Mutating an antibody Fv against a Vibrionaceae DUF4404 family protein

Target, the DUF4404 family protein: MNQNVENAIQQVLDQIDDSPVMSVLAGVLKSQIDRQKVELEELLAAREQGLLTGDEFEVELEREKLIAEAEVLTAQIATKAEVQKAVNKAFNVLLKSVAV

Starting Fv (heavy chain H: and light chain L:, each numbered sequentially): VH: DVQLQESGPSLVKPSQTLSLTCSVTGDSSKVKIGSWIRKFPGNRLEYMGYVSKKGETDYNPSLKSRISITRDTSKNQYYLDLNSVTTEDTATYYCANNLLEYWGQGTLVTVSA VL: DIVLTQSPATLSVTPGNSVSLSCRASQSLASSLHWYQQKSHESPRLLIKYADLRESGIPSRFRGRGRGTRFRLSINSVETEDFGMYFCQQSFQFPFTFGGGTKLEIK

Co-folded model of the target and the binder:
């Protein structure tokens, strides 16, 4: 999980145009992913163990994305569009750690 | 990979302008924002300011109107001008990218009469 | 400006032992705290970014942790190459600032 978080944050940073705001956003997003880490690890383990179908996994992961978006938006660091783009990118990279 | 290198005078007299160049070679896309940092005698580090690819800047308030950071993206270079220097500006000057992942070697600049 | 306070100022250790370095912030940084090593006559080297993410090529004996205002850098089984200065740096609020450093030296 920790290496996958590093990859996710790096991918968000690679999307950042010339804006110091996006560097701050990466730190806030990293902190939020850390707060959700247990839930994400349980989801990944349940999927790997066959306890969730692919559809059930997608529903639960979308819920985790929405939680992260809502929490990061409360920091008032970036626009809704910027936050949604960063969260989607980060969680998509985290998903690639799960065997399909 | 990317390399950054500082160049400029090693000795500057008080009241003059200190001018340094940072040259970026290799994968210059890794230096989207160019930063300047200095290290004083006694191991104190100070972040001086930055310039973006669009030319946007912000400067440490401790340097106020004495500092100017500019860039020439066609040359893969960015520049530091520090006006009205005193002996207190004696330091090793570094250039680096935004996240301070890639640093130049540093250049010692001594301000002395 | 956000003040970063590093402790101890100097830490003497016998190679093979483990150490922990502290960085405390005057306000919350979320996870925007980074750790650097600097040896004599070298440029700073990024070790840990965003509190606990090791930079590529950094040995696993270096570990960061913390969030908010209190951060630590641990070095398990210190090696002779690890001696030098260690700085924390925040990128949460401009101007970005550095801690005063911790010198890691041989006991």
């Amino acid at each position: 999980m920790n290496q996958n978080v590093e990859n996710a944050i790096q991918q968000v940073l690679d999307q950042i145009d010339d804006s110091p705001v996006m560097s701050v956003l990466a730190g806030v997003l990293k902190s939020q992913i850390d707060r959700q880490k247990v839930e994400l690890e349980e989801l990944l383990a349940a999927r790997e163990q066959g306890l969730l179908t692919g559809d059930e996994f997608e529903v639960e992961l979308e819920r985790e994305k929405l939680i992260a978006e809502a929490e990061v938006l409360t920091a008032q660091i970036a626009t809704k569009a910027e936050v949604q783009k960063a969260v989607n990118k980060a969680f998509n990279v985290l998903l690639k750690s799960v065997a399909v | 990979d990317v390399q950054l290198q500082e160049s400029g005078p090693s000795l500057v007299k008080p009241s003059q302008t200190l001018s340094l160049t940072c040259s970026v070679t290799g994968d210059s896309s890794k230096v989207k924002i160019g930063s300047w940092i200095r290290k004083f005698p006694g191991n104190r580090l100070e972040y001086m300011g930055y310039v973006s690819k669009k030319g946007e800047t912000d400067y440490n308030p401790s340097l106020k109107s004495r500092i100017s950071i500019t860039r020439d993206t066609s040359k893969n270079q960015y520049y530091l001008d520090l006006n009205s220097v005193t002996t207190e500006d004696t330091a090793t000057y570094y250039c680096a990218n935004n996240l301070l992942e890639y640093w130049g070697q540093g250049t010692l600049v001594t301000v002395s009469a | 400006d956000i003040v970063l306070t590093q402790s101890p100022a100097t830490l003497s250790v016998t190679p093979g032992n483990s150490v922990s370095l502290s960085c405390r912030a005057s306000q919350s940084l979320a996870s925007s705290l980074h750790w650097y090593q600097q040896k004599s006559h070298e440029s700073p080297r990024l070790l840990i970014k965003y509190a606990d993410l090791r930079e590529s090529g950094i040995p696993s004996r270096f570990r960061g942790r913390g969030r908010g205002t209190r951060f630590r850098l641990s070095i398990n089984s210190v090696e002779t190459e690890d001696f030098g200065m260690y700085f924390c740096q925040q990128s949460f609020q401009f101007p970005f600032t550095f801690g005063g450093g911790t010198k890691l030296e041989i006991k």

The structures and binding effects described here, however plausible, are computed predictions, not measurements.

Step 1. L:Ser31 to Ala with L:Ser32 to Lys is evaluated for binding, and the prediction is strongly unfavorable. L:Ser31 rests against target Lys30 and Ser31, while L:Ser32 grazes target Val24 and Gly27. The variant cannot be placed reliably. Lysine may be too long here, but neither mutation is tested alone.

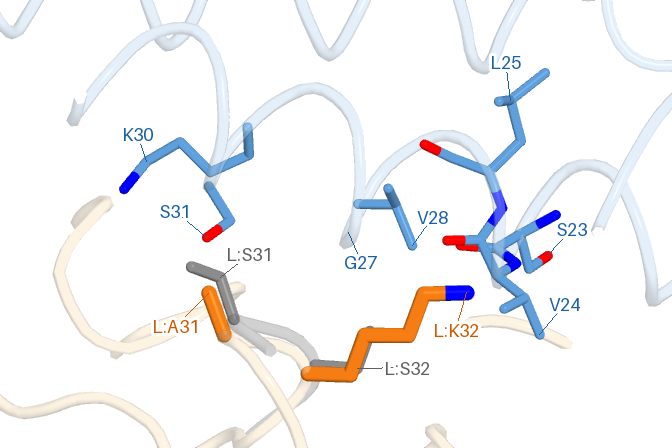
L:Ser31 to Ala and L:Ser32 to Lys overlaid on the earlier pose, with old side chains gray, new ones orange, and target residues, including Val24, Gly27 and Ser31, blue. Only one of the repeated predictions is pictured each time, with dashes for its possible hydrogen bonds; the text follows the consensus of the predictions, so the two can differ.

Step 2. The predicted outcome of H:Ser28 to Val with H:Leu99 to Arg is an improvement, and both join the baseline. The leucine simply lies against target Leu13. Arginine hydrogen-bonds to the backbone of target Leu13, Ile16 and Asp17 and forms a salt bridge with Asp18. L:Lys49 also gains a salt bridge to target Asp14. H:28 makes no lasting contact either way, so arginine is the likelier contributor.

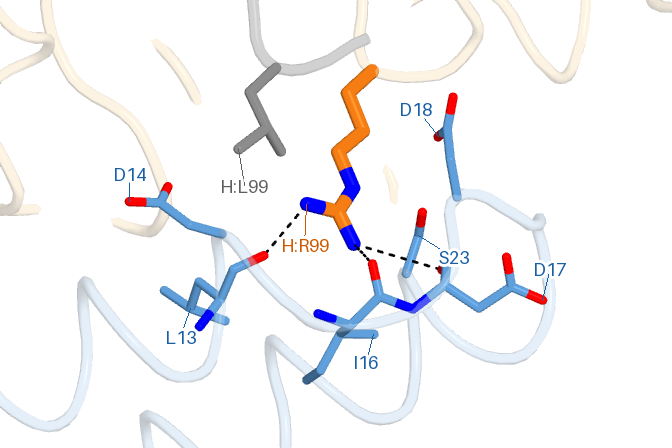
H:Leu99 to Arg beside target Leu13, Ile16, Asp17 and Asp18.

Step 3. The L:Leu53 to Ser variant looks like a worse binder than the baseline in the model. Leucine leans on target Glu6, Gln10 and Lys30, whereas serine hardly reaches the surface, and several neighboring contacts change. Leucine stays, its greasy bulk probably covering the carbon portions of those side chains.

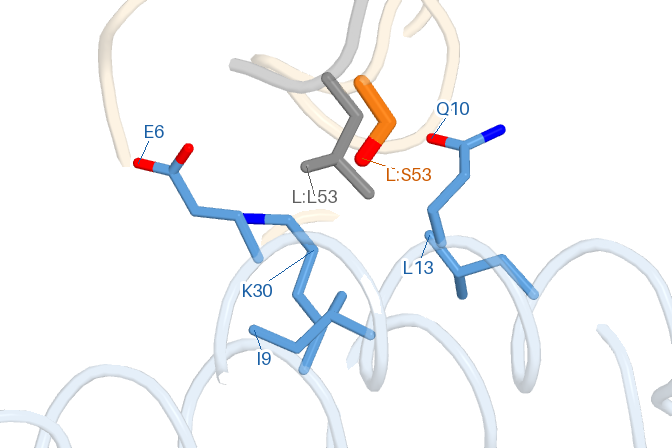
L:Leu53 to Ser beside target Glu6, Gln10 and Lys30.

Step 4. When L:Ala30 to Tyr is applied, binding is expected to strengthen, and the mutation is kept. Alanine reaches only target Val28, while the ring also covers target Ser31. L:Ser31 gains a backbone-to-backbone hydrogen bond with target Gly27, and L:Phe92 now meets target Ile77. These gains apparently outweigh the bond H:Arg99 loses to target Asp17.

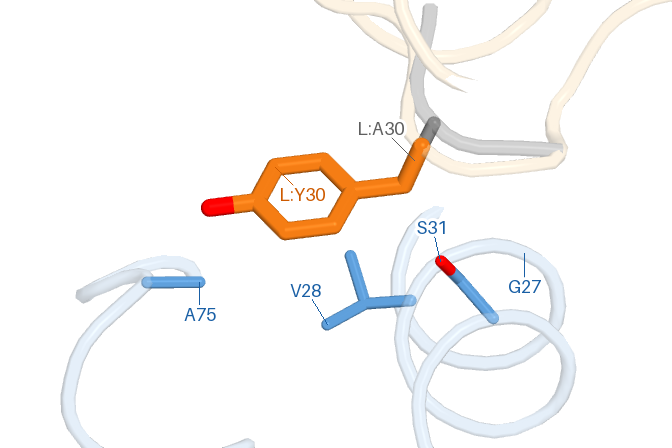
L:Ala30 to Tyr beside target Val28, Ser31 and Ala75.

Step 5. H:Lys32 to Leu with L:Tyr50 to Gly: predicted much looser than the baseline. No dependable pose emerges. The lysine only brushes target Asp18, but the tyrosine covers target Leu13, Ala26, Gly27 and Lys30, so removing its ring is probably the greater cost.

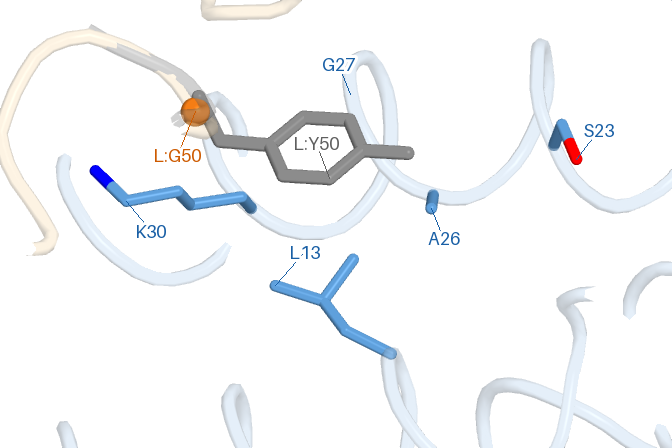
L:Tyr50 to Gly overlaid on the earlier pose, with target Leu13, Ala26, Gly27 and Lys30.

Step 6. For L:Phe92 to Trp, the computed call on binding is strongly unfavorable. Both rings contact target Val24, Val28 and Ile77. However, backbone hydrogen bonds from L:Ser31 to target Gly27 and from L:Tyr50 to target Lys30 disappear, even as H:Arg99 regains its bond to target Asp17. The larger indole may nudge the light chain off the helix.

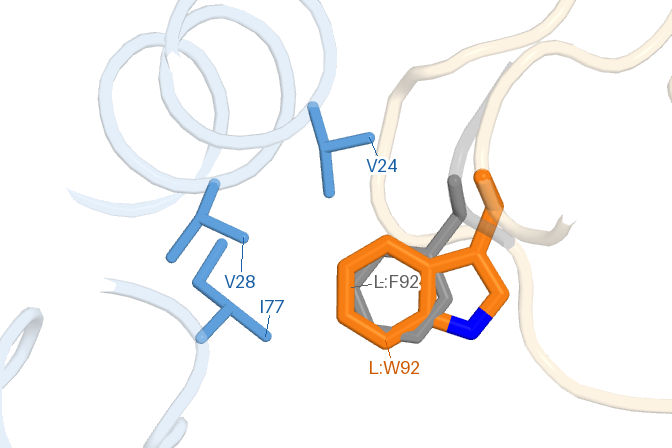
L:Phe92 to Trp beside target Val24, Val28 and Ile77.

Step 7. The modelled outcome of L:Ser31 to Val with L:Tyr50 to Ser is a large loss. Both original residues pack against the helix and bond through their backbones, to target Gly27 and Lys30 respectively. The variant has no trustworthy placement, and the added branching, the missing ring or both could be responsible.

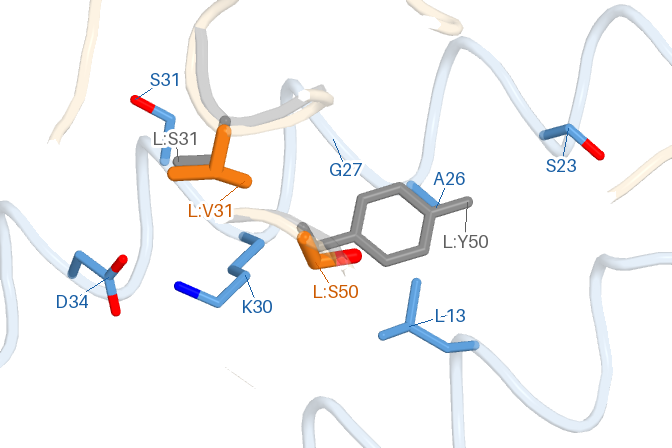
L:Ser31 to Val and L:Tyr50 to Ser overlaid on the earlier pose, with target Gly27, Lys30 and Ser31.

Step 8. The L:Asp52 to Gln variant is predicted to be a far worse binder than the baseline. Aspartate forms a salt bridge with target Lys30 while sitting near the like charge of target Asp34. Glutamine still touches the lysine but is neutral, which suggests the salt bridge is worth much more than the repulsion costs.

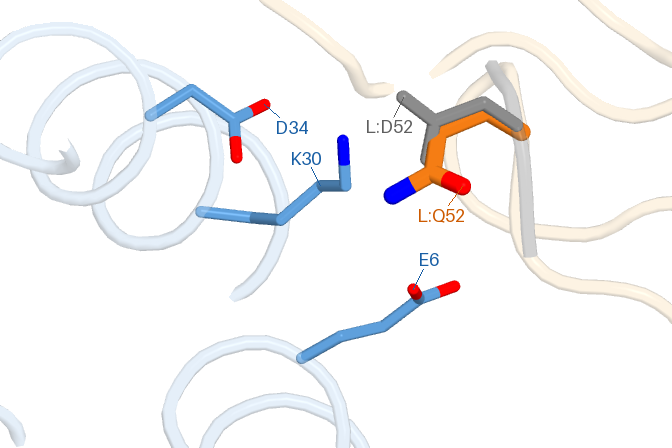
L:Asp52 to Gln beside target Lys30 and Asp34.

Step 9. With L:Tyr50 to Trp and L:Leu53 to Ala applied, binding is expected to weaken. Tryptophan keeps the packing against target Leu13, Ala26, Gly27 and Lys30 but loses the backbone bond to Lys30. Alanine gives up leucine's contact with that lysine and just skims target Gln10. As in step 3, shortening L:53 may explain some of the loss.

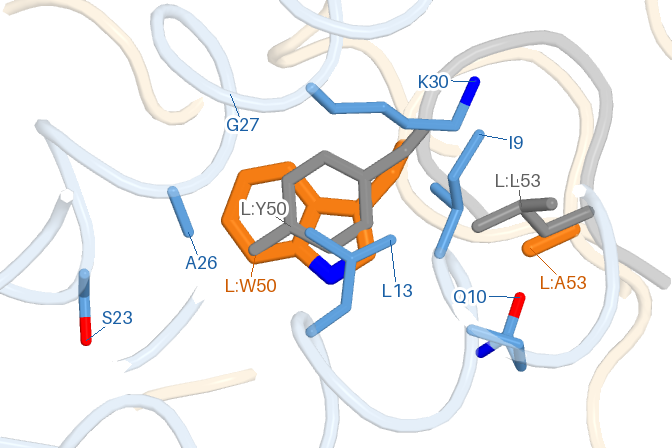
L:Tyr50 to Trp and L:Leu53 to Ala beside target Gln10, Leu13 and Lys30.

Step 10. L:Tyr50 to Lys: predicted much looser than the baseline. This mutation alone leaves the Fv without a reliable pose. A flexible, charged chain probably cannot replace a flat ring over target Leu13, Ala26 and Gly27, especially next to the positive target Lys30.

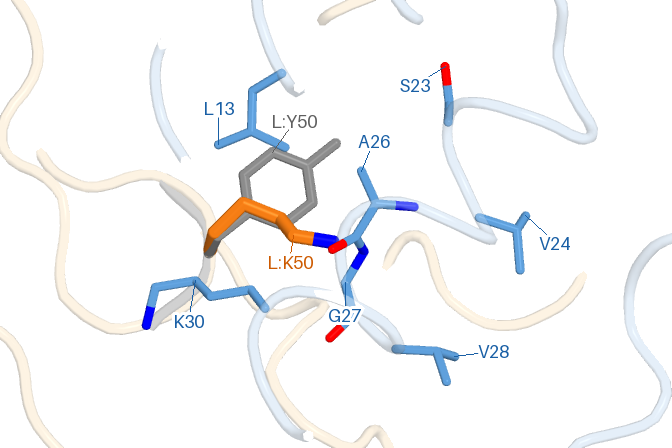
L:Tyr50 to Lys overlaid on the earlier pose, with target Leu13, Ala26, Gly27 and Lys30.

Step 11. H:Arg99 to Leu with L:Ser31 to Phe is evaluated, and the binding prediction is strongly unfavorable. The pair removes the arginine that bonds to the backbone of target Leu13 and puts a ring where serine closely approaches target Gly27. Either could hurt, and there is no credible complex to inspect.

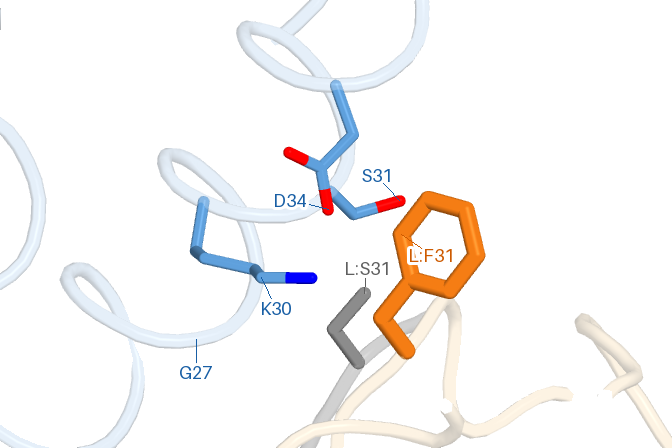
L:Ser31 to Phe beside target Gly27, Lys30 and Ser31.

Step 12. The computed outcome of H:Glu101 to Asp with L:Ser32 to Trp is a large loss. The glutamate has no stable target contact, while the serine lightly touches target Val24, Gly27 and Val28. The variant's placement is uncertain, but the result echoes step 1: light contact at L:32 need not mean spare room.

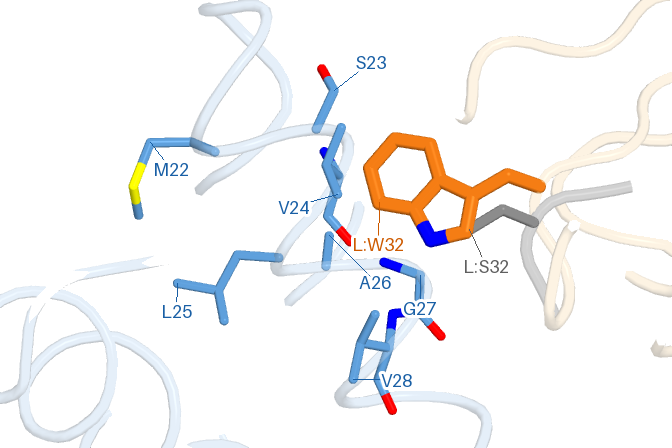
L:Ser32 to Trp beside target Val24, Gly27 and Val28.

Step 13. The variant with H:Tyr50 to Leu and L:Ser32 to Arg looks like a far worse binder in the model. It removes a ring from target Pro20, adds a long charged chain beside target Val24 and Val28, and finds no convincing pose. Crowding at L:32 fits again, although each large replacement there has come with another mutation.

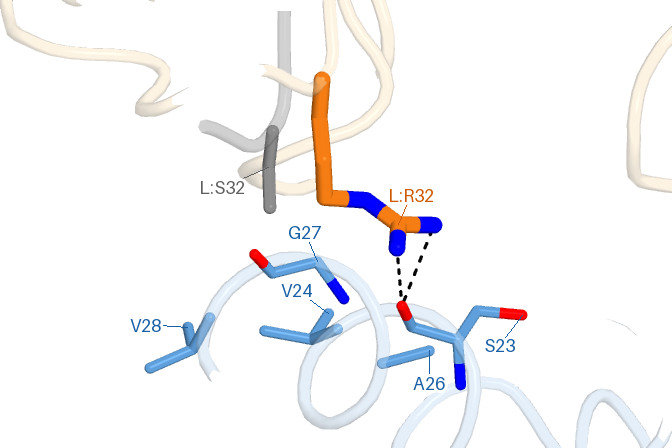
L:Ser32 to Arg beside target Val24, Gly27 and Val28.

Step 14. When H:Asn98 to Leu and L:Phe94 to Tyr are applied, binding is expected to strengthen greatly, and both enter the baseline. Leucine trades a hydrogen bond to target Ser23 for packing against it. Where phenylalanine has no steady contact, tyrosine settles against target Pro20 and Val24 and hydrogen-bonds to the proline's backbone, presumably through its added hydroxyl. Either mutation or both may supply the gain.

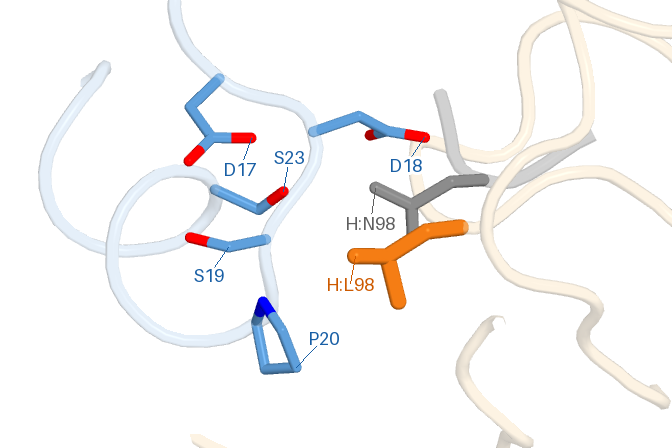
H:Asn98 to Leu beside target Pro20 and Ser23.

Step 15. H:Glu101 to Asn with L:Ser32 to Ala: predicted on par with the baseline, so neither is kept. H:101 still has no lasting contact, and alanine retains only a faint touch on target Gly27, consistent with small residues fitting there. H:Arg99 loses its bond to target Leu13 and its salt bridge to Asp18 but packs against Asp17. The contacts do not explain why that costs so little.

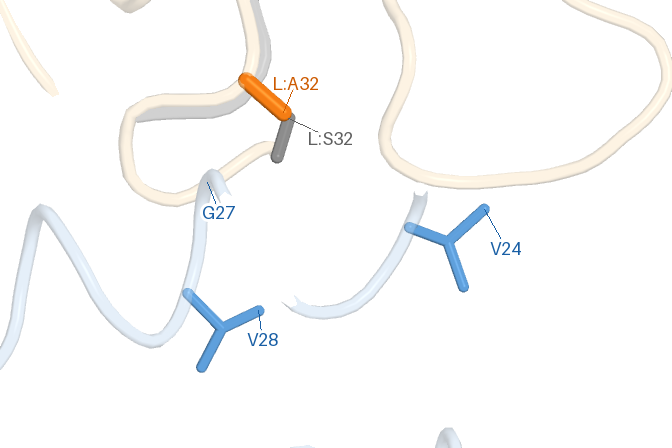
L:Ser32 to Ala beside target Val24, Gly27 and Val28.

Step 16. For H:Ser52 to Thr with L:Phe92 to Leu, the computed call is neutral, and the baseline stands. Threonine adds a contact with target Pro20. Leucine only grazes target Val28 and Ile77, where phenylalanine packs, and L:Tyr30 loses contact with target Ser31. The gain and losses may cancel.

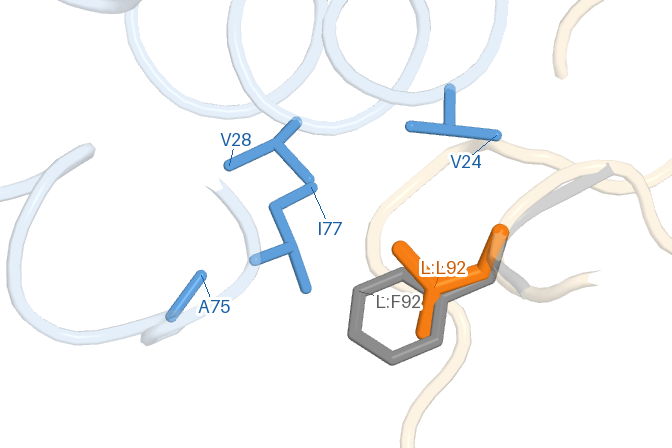
L:Phe92 to Leu beside target Val24, Val28 and Ile77.

Step 17. The predicted outcome of L:Ser31 to Asn with L:Tyr94 to Thr is a large loss. Asparagine lacks serine's backbone bond to target Gly27, and threonine keeps none of tyrosine's hold on target Pro20 and Val24. The pose shifts, with H:Arg99 switching its salt bridge from target Asp18 to Asp17 and H:Leu98 moving from target Ser23 to Pro20.

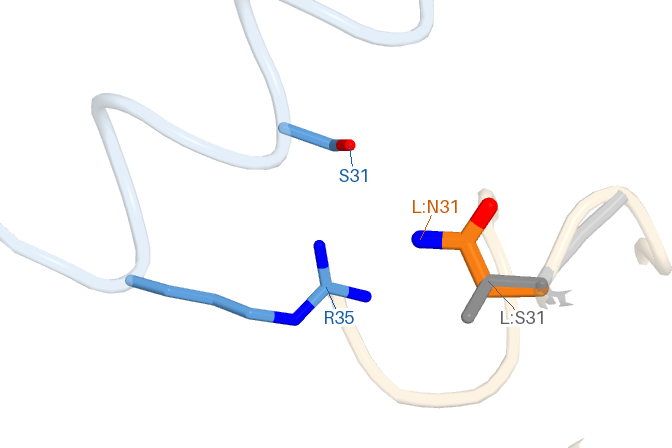
L:Ser31 to Asn, with the old binder overlaid on the new pose, beside target Ser31 and Arg35.

Step 18. The variant with H:Tyr50 to Met and L:Tyr94 to Ile is modelled as a far worse binder than the baseline. Both tyrosines press on target Pro20. Methionine loses that contact, isoleucine scarcely reaches it and has no hydroxyl to offer, and H:Leu98 comes off target Ser23. Proline often packs well against aromatic rings, which may explain the drop.

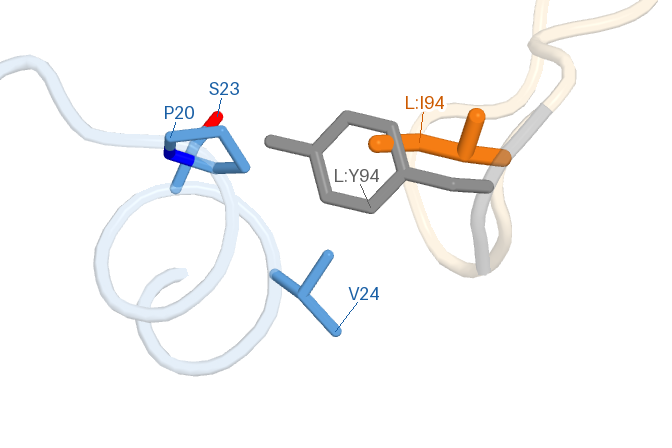
L:Tyr94 to Ile beside target Pro20, Ser23 and Val24.

The best design is the baseline from step 14, predicted to bind far better than the start. It carries H:Ser28 to Val, H:Asn98 to Leu, H:Leu99 to Arg, L:Ala30 to Tyr and L:Phe94 to Tyr.

Final sequence: VH: DVQLQESGPSLVKPSQTLSLTCSVTGDVSKVKIGSWIRKFPGNRLEYMGYVSKKGETDYNPSLKSRISITRDTSKNQYYLDLNSVTTEDTATYYCANLRLEYWGQGTLVTVSA VL: DIVLTQSPATLSVTPGNSVSLSCRASQSLYSSLHWYQQKSHESPRLLIKYADLRESGIPSRFRGRGRGTRFRLSINSVETEDFGMYFCQQSFQYPFTFGGGTKLEIK

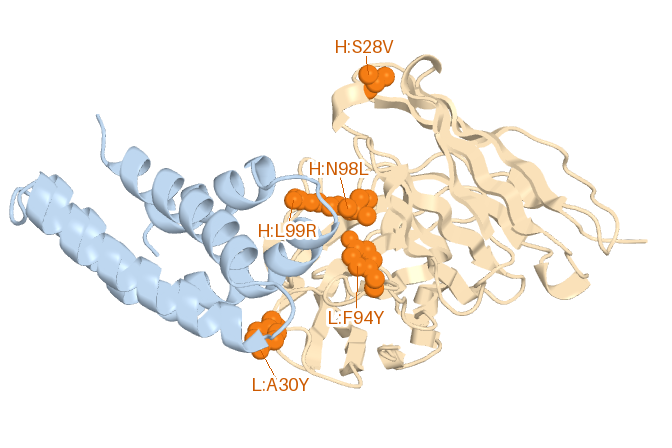
The whole final complex, with the target pale blue, the binder pale orange and side chains that differ from the start as orange spheres.

Against this target, the predictions favor rings laid over small and nonpolar residues: L:Tyr50 on target Leu13, Ala26 and Gly27, L:Tyr30 and L:Phe92 on target Val28, and H:Tyr50 and L:Tyr94 on target Pro20, with L:Tyr94 also bonding to the backbone. Leucines at L:53 and H:98 add packing against target Lys30 and Ser23. Complementary charges are favored too, most clearly L:Asp52 against target Lys30, alongside L:Lys49 against target Asp14 and H:Arg99 against target Asp18 and the nearby backbone.

The same predictions argue against stripping the ring from L:50, neutralizing L:52, shortening L:53 or enlarging L:92 to tryptophan. On the less direct evidence of paired mutations, they also favor keeping L:31 and L:32 small and retaining both tyrosines around target Pro20.